Biochemist: The target is a MarR family winged helix-turn-helix transcriptional regulator from Flaviflexus equikiangi.

Target sequence: MDTHNESLNVEATDIAELLERIEGLRRILSAGSSKRHAEIRLMRLFADQRPRTLRQVAEQVGVDQSTANRQVNSALDNGLLSREREAAGLPYLFVITDDGLSLYERYVDYMTARYRAGLEALGMNRAQFEQLMRTFVAALDSDPHAQE

Starting nanobody, numbered sequentially: QVQLQESGGGLVQAGGSLRLSCAASGRTSRIYAMGWFRQAPGKEREFVATIKRRGGKTYYTDSVKGRFTISRDNAKNTVYLQMNSLKPDDTAVYYCAARRGVGLSLSNPDEYDYWGQGTQVTVSS

Predicted complex (target, then binder):
Amino acid sequence: MDTHNESLNVEATDIAELLERIEGLRRILSAGSSKRHAEIRLMRLFADQRPRTLRQVAEQVGVDQSTANRQVNSALDNGLLSREREAAGLPYLFVITDDGLSLYERYVDYMTARYRAGLEALGMNRAQFEQLMRTFVAALDSDPHAQE
Amino acid sequence: QVQLQESGGGLVQAGGSLRLSCAASGRTSRIYAMGWFRQAPGKEREFVATIKRRGGKTYYTDSVKGRFTISRDNAKNTVYLQMNSLKPDDTAVYYCAARRGVGLSLSNPDEYDYWGQGTQVTVSS
Repeated sequence: MDTHNESLNVEATDIAELLERIEGLRRILSAGSSKRHAEIRLMRLFADQRPRTLRQVAEQVGVDQSTANRQVNSALDNGLLSREREAAGLPYLFVITDDGLSLYERYVDYMTARYRAGLEALGMNRAQFEQLMRTFVAALDSDPHAQE
Repeated sequence: QVQLQESGGGLVQAGGSLRLSCAASGRTSRIYAMGWFRQAPGKEREFVATIKRRGGKTYYTDSVKGRFTISRDNAKNTVYLQMNSLKPDDTAVYYCAARRGVGLSLSNPDEYDYWGQGTQVTVSS
């Protein structure tokens, strides 16, 4: 029996559950509103203040073009995005407004206040916790076949 | 796009003070935050301080709190780092950095899009 692999599989399922619980806390921060959740996700995409076409939004959010269109139009109506066109005949470019940046910044501030409470509970272990998380994330991001 | 120019580095005795400046030029209207990182020989580049464009809120790494003050002159697109009560451990190359994006981390250098060339600060005992 390869008990090492079985132990890691069990531990991986425990980690997956913990990560899902963290994601669940993030959904609570949107007050269960699918509109607010969609707005925050859209503002996160635009938080780098780079302009995007509707096609780029659909592709980068991972939704079909009609869904992207509805979300972008709702954000325009709420003053979270603005629309511009470099020249006639080119597609419109959407860019985040100061209000959109503020919405996302408030979400980030609220979310990090929750994480601060977690770090305070870790006490002297918080620096090691961050280092270990960085190692874990880096392993997930690595490409084991990139050496070719 | 955006160019950053640091000035004000130099040699100073422990307990002394220096004021670093970083002037931003180019398309600065979309800068979300500007700040300072430092890199001592043999160490990774580390976060020192940052100031947000909106509201002017400031953030510091623990080792400089109470000794360093970051500030901004919006009319000149310039940020300053007033460094007081300097210690030999503060010896490093100090880099100005600027970011466009609202990200989760304020201290991760990967979140900063523009970097200056660096200015040497040496604190002798």

Structural biologist: Every structure and binding outcome here is computed, not measured.

Biochemist: What is the expected effect of R100H with G103I, both in the binder's CDR3?

Structural biologist: They are expected to diminish binding sharply. Arg100 hydrogen-bonds to the backbone of target Asp48, and Gly103 grazes target Val108. The mutant has no reliable placement, so neither substitution can be singled out.

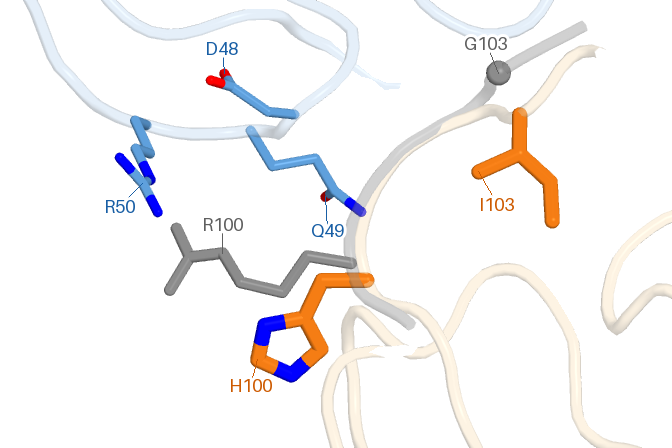
R100H and G103I near target Asp48, Gln49 and Arg50, with old side chains gray, new ones orange and target residues blue. These views use one predicted model apiece and draw its polar contacts as dashes; some don't hold up in repeat predictions, and the text doesn't count them.

Biochemist: Say what V102Y with L104V, also in CDR3, does to the interaction.

Structural biologist: It loosens the predicted interaction greatly. Val102 rests against target Tyr104 and Glu105, sharing a backbone hydrogen bond with Ala47, while Leu104 leans on target Val108. No convincing complex forms; tyrosine may be too bulky, or valine too short.

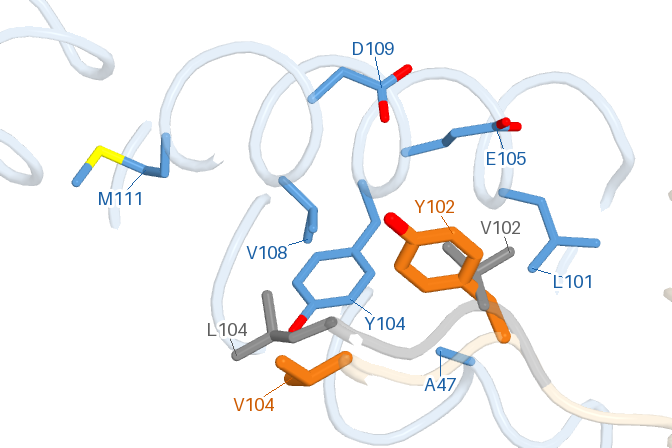
V102Y and L104V near target Ala47, Tyr104, Glu105 and Val108.

Biochemist: Say we put K52I into CDR2, along with V102I. Gain, loss or no real change?

Structural biologist: No real change is predicted. Ile52 gives up lysine's salt bridges to target Glu105 and Asp109, and Arg100 loses its bond to target Asp48. Ile102 keeps valine's contacts and reaches target Leu101, which may compensate. The start remains the incumbent.

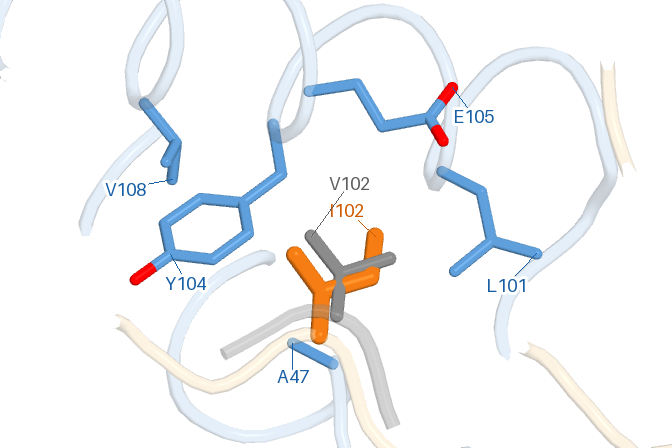
V102I near target Ala47, Leu101, Tyr104 and Glu105.

Biochemist: If Y32R in CDR1 and G101E in CDR3 were the only differences from the incumbent, would binding stay the same?

Structural biologist: No, predicted binding falls steeply. Tyr32 lies against target Glu105 and hydrogen-bonds to it, while Gly101 skims target Ala47 and Asp48. The mutant's position is uncertain, but glutamate could crowd that spot or repel Asp48.

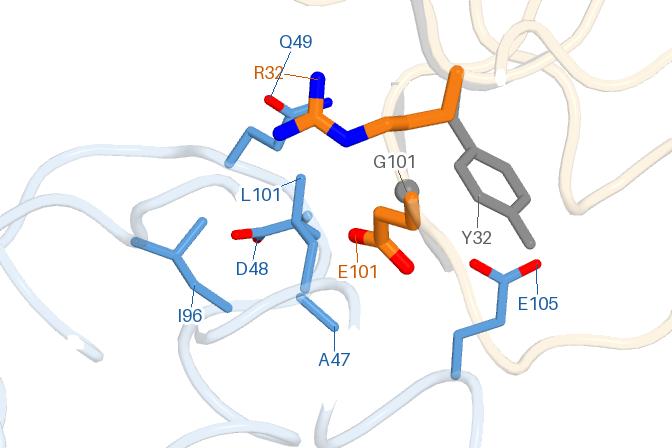
Y32R and G101E, laid onto the earlier design's pose, near target Ala47, Asp48 and Glu105.

Biochemist: What should we expect from R30H in CDR1 with R100H?

Structural biologist: They are expected to diminish binding. Both histidines keep main-chain hydrogen bonds to target Gln49, but seem too short to replace Arg30's side-chain contacts with Gln49 or Arg100's with Asp48. Binder Arg54 gains a salt bridge to target Glu105, apparently not enough.

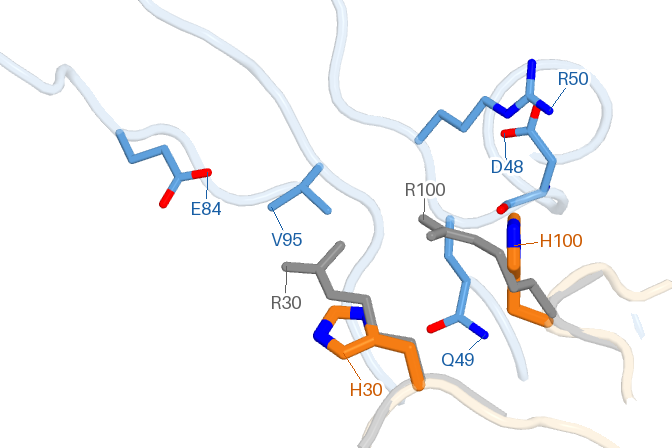
R100H and R30H near target Asp48, Gln49 and Arg50.

Biochemist: What does R100A with L104W do to the interaction?

Structural biologist: Nothing notable; the modelled interaction holds. Ala100 loses the bond to target Asp48 but also sheds a positive charge near target Arg50. Trp104 spreads beyond target Val108 to Tyr107 and Met111, and Arg54 again pairs with target Glu105. Gains and losses may cancel, and the incumbent stays.

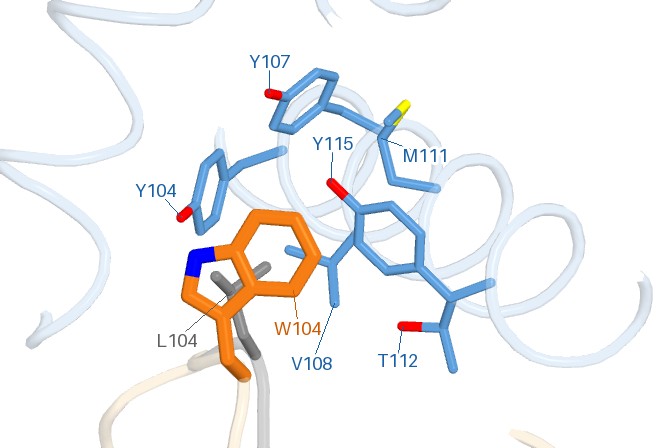
L104W near target Tyr107, Val108 and Met111.

Biochemist: Suppose we introduce R30M and Y32W. Gain, loss or neither?

Structural biologist: No real change in the prediction. Met30 still lies along target Gln49 and keeps its main-chain bond, while Trp32 still covers target Glu105. Both lose their side-chain hydrogen bonds, suggesting that shape matters more here. Neither is carried forward.

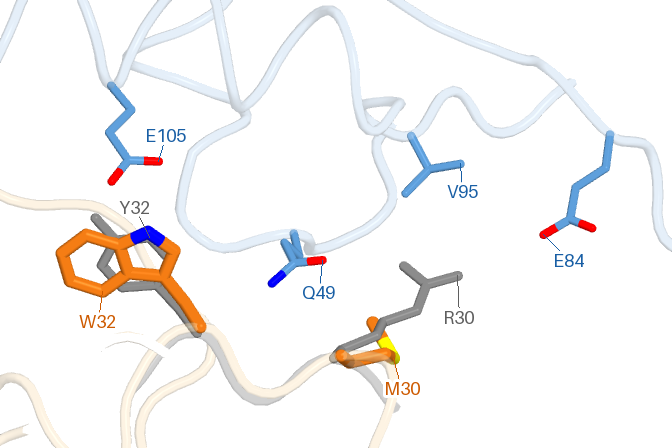
R30M and Y32W near target Gln49 and Glu105.

Biochemist: With only R30K and the CDR2 substitution G55T, would binding remain the same?

Structural biologist: No, it is predicted to increase. Lys30 keeps the packing and main-chain bond with target Gln49 but drops arginine's bond to that residue's backbone. Thr55 brushes target Glu105, where glycine had no stable contact. These small changes don't clearly explain the gain, but this mutant becomes the incumbent.

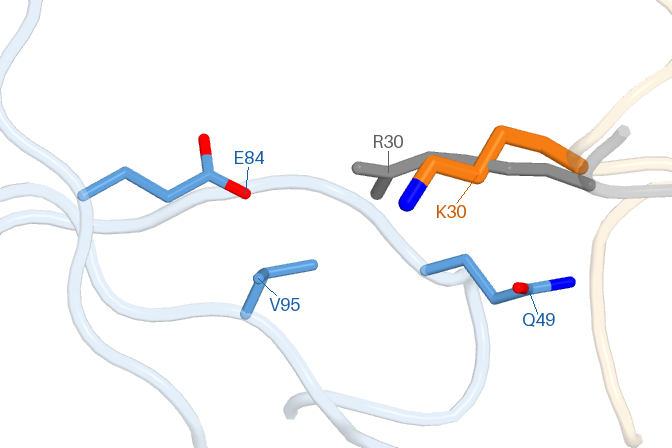
R30K near target Gln49, Glu84 and Val95.

Biochemist: What is the expected effect of K57I in CDR2 with D113F in CDR3?

Structural biologist: They are expected to diminish binding severely. Lys57 sits at the edge of target Asp109, and Asp113 at the edge of target Arg50. The mutant finds no dependable binding position. Both contacts are light, yet each joins opposite charges, an attraction hydrophobic replacements cannot supply.

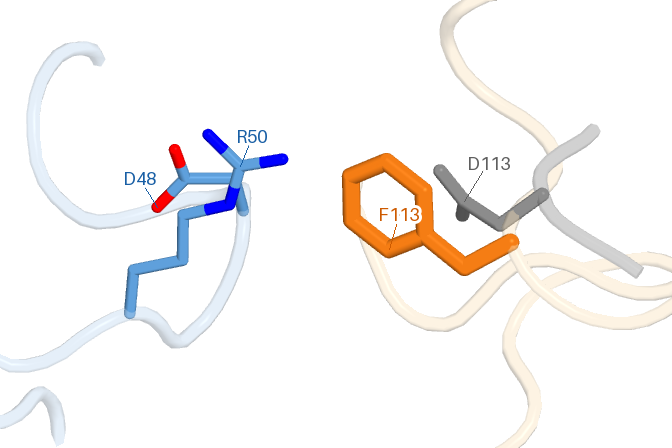
D113F near target Asp48 and Arg50.

Biochemist: Say what Y59E in CDR2 with L104T does.

Structural biologist: It loosens the modelled interaction. Tyr59's faint contact with target Asp109 disappears, as does Leu104's packing against target Val108, although Val102 now nestles against target Ala47. Glutamate probably suits an acidic neighbor poorly, and threonine is short and polar for a hydrophobic patch.

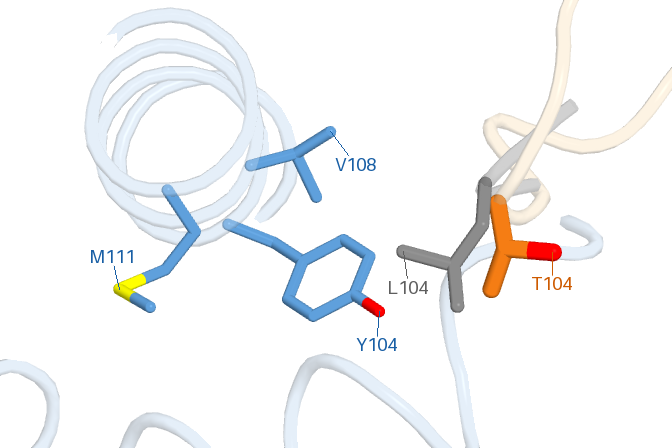
L104T near target Tyr104, Val108 and Met111.

Biochemist: Say we make Y59R and D113G. Gain, loss or no real change?

Structural biologist: A large predicted loss, with no trustworthy complex. Arginine might seem a better partner than Tyr59 for target Asp109, but glycine removes the negative charge near target Arg50. Both mutants lacking Asp113 fare badly, which implicates it without isolating it.

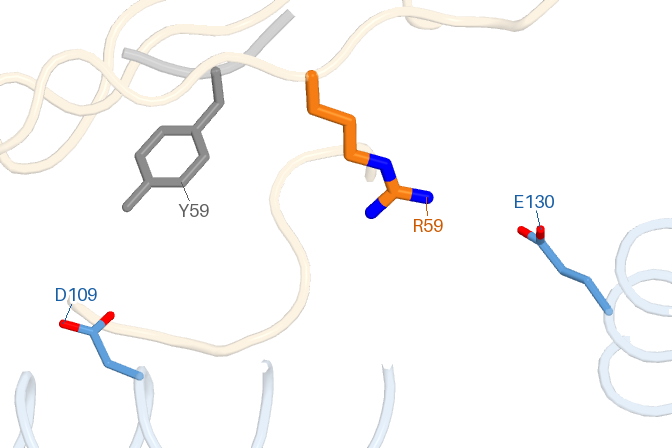
Y59R near target Asp109 and Glu130.

Biochemist: If K52R and L104F were the only differences, would binding be unchanged?

Structural biologist: No, the predicted binding increases. Arg52 preserves the salt bridges to target Glu105 and Asp109 and also presses against Glu105. Phe104 extends from target Val108 to Tyr107 and Met111, as tryptophan did, so an aromatic ring seems to cover this helix face well. Either could contribute, and both join the incumbent.

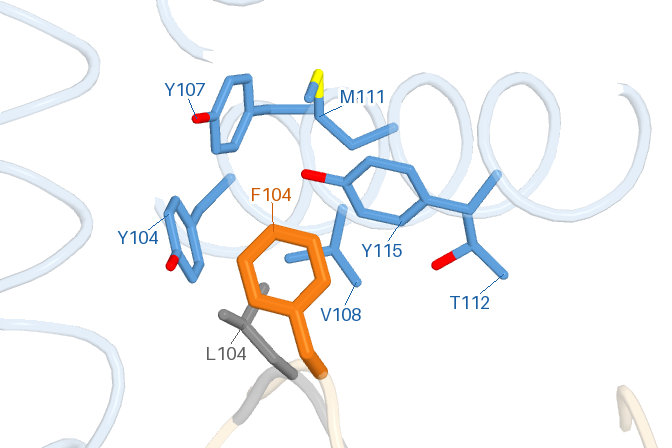
L104F near target Tyr107, Val108 and Met111.

Biochemist: What do you expect from G103S and L106V in CDR3?

Structural biologist: They are expected to enhance binding. Ser103 only grazes target Val108, as glycine did, and position 106 has no lasting target contact before or after. Their contacts don't explain the result, though they may steady the loop. This mutant is the new incumbent.

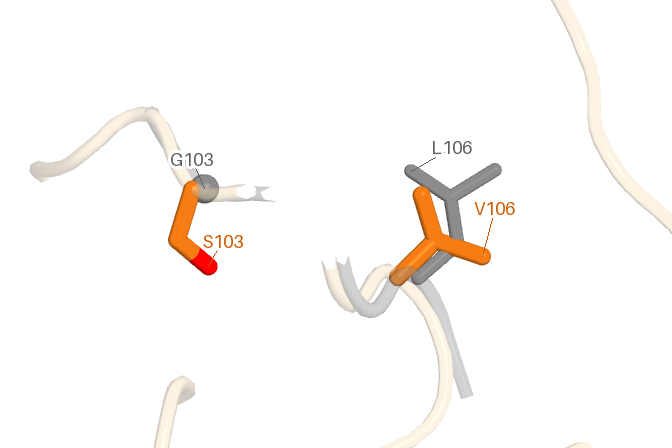
G103S and L106V, with no target residue close enough to be drawn.

Biochemist: What does R52Y with F104L do to the interaction?

Structural biologist: It loosens the predicted interaction greatly. Tyr52 loses arginine's hold on target Glu105 and Asp109. Leu104 keeps only target Val108, giving up the ring's contacts with Tyr107, Met111 and Thr112, and Val102 slips off target Leu101. Weakening the charged and hydrophobic contacts together probably explains the size of the drop.

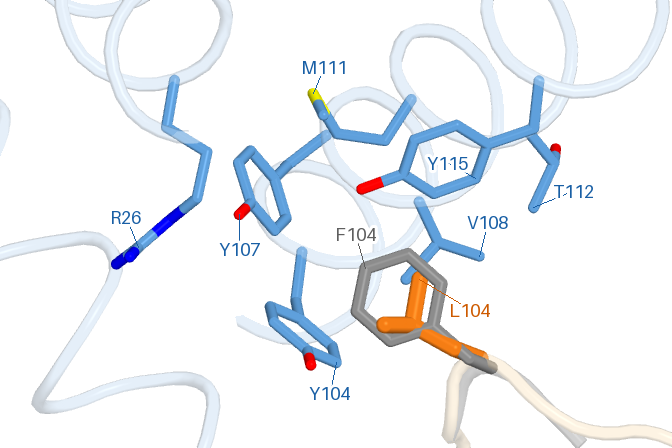
F104L near target Tyr107, Val108, Met111 and Thr112.

Biochemist: Suppose we introduce R100K and G101D. Gain, loss or neither?

Structural biologist: A heavy predicted loss. The incumbent's Arg100 hydrogen-bonds to the backbone of target Asp48 and Gln49, with Gly101 just beside Ala47 and Asp48. The mutant cannot be placed reliably. Lysine may not reproduce those bonds, and an acid at 101 again accompanies a steep decline, perhaps by repelling Asp48.

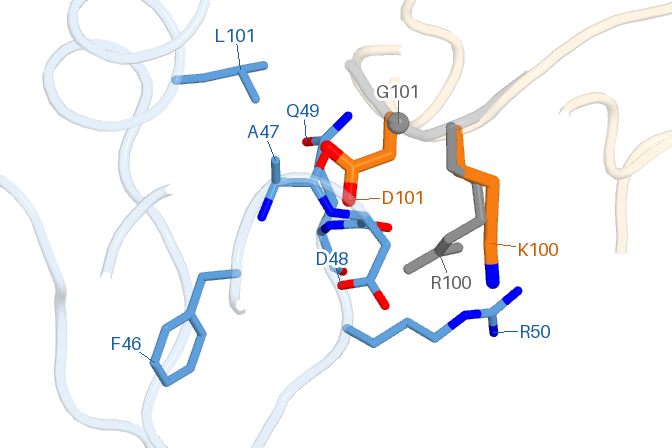
R100K and G101D, laid onto the earlier design's pose, near target Ala47, Asp48, Gln49 and Arg50.

Biochemist: Which design is best overall?

Structural biologist: The one carrying R30K, K52R, G55T, G103S, F104 from L104F, and L106V. It has a confidently modelled interface and is predicted to bind far better than the start.

Final sequence: QVQLQESGGGLVQAGGSLRLSCAASGRTSKIYAMGWFRQAPGKEREFVATIRRRTGKTYYTDSVKGRFTISRDNAKNTVYLQMNSLKPDDTAVYYCAARRGVSFSVSNPDEYDYWGQGTQVTVSS

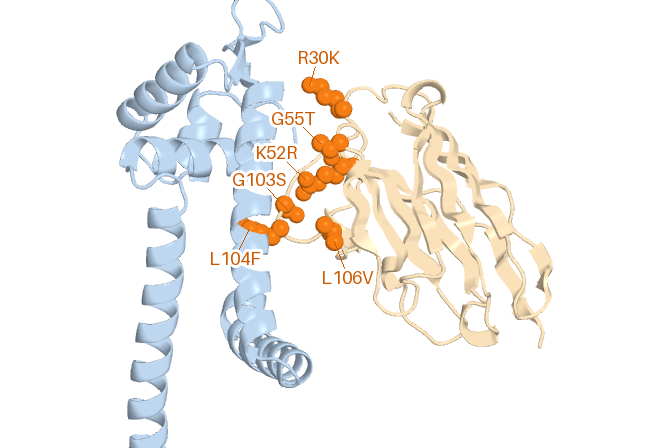
The final complex, with the target pale blue, the binder pale orange and side chains that differ from the start as orange spheres.

Biochemist: What does this target want from a binder?

Structural biologist: The predictions favor hydrophobic coverage of one helix, with complementary charges alongside. On the binder, that means an aromatic ring at 104 over target Tyr107, Val108, Met111 and Thr112, and valine or possibly isoleucine at 102 against target Leu101, Tyr104 and Glu105, with its backbone bonded to Ala47.

In the final model, binder Arg52, Arg54 and Lys57 meet the acidic target pair Glu105 and Asp109, and aromatic Tyr32 also covers Glu105. At the target's loop, the predictions favor a long side chain at binder position 30 along Gln49, Arg100 bonding to the backbone, and Asp113 pairing with Arg50.

They argue against acids at binder positions 59 and 101, bulk at 102 or 103, small residues at 104, histidine at 30 and 100, and losing Asp113. Because substitutions come in pairs throughout, each single-position preference remains an inference.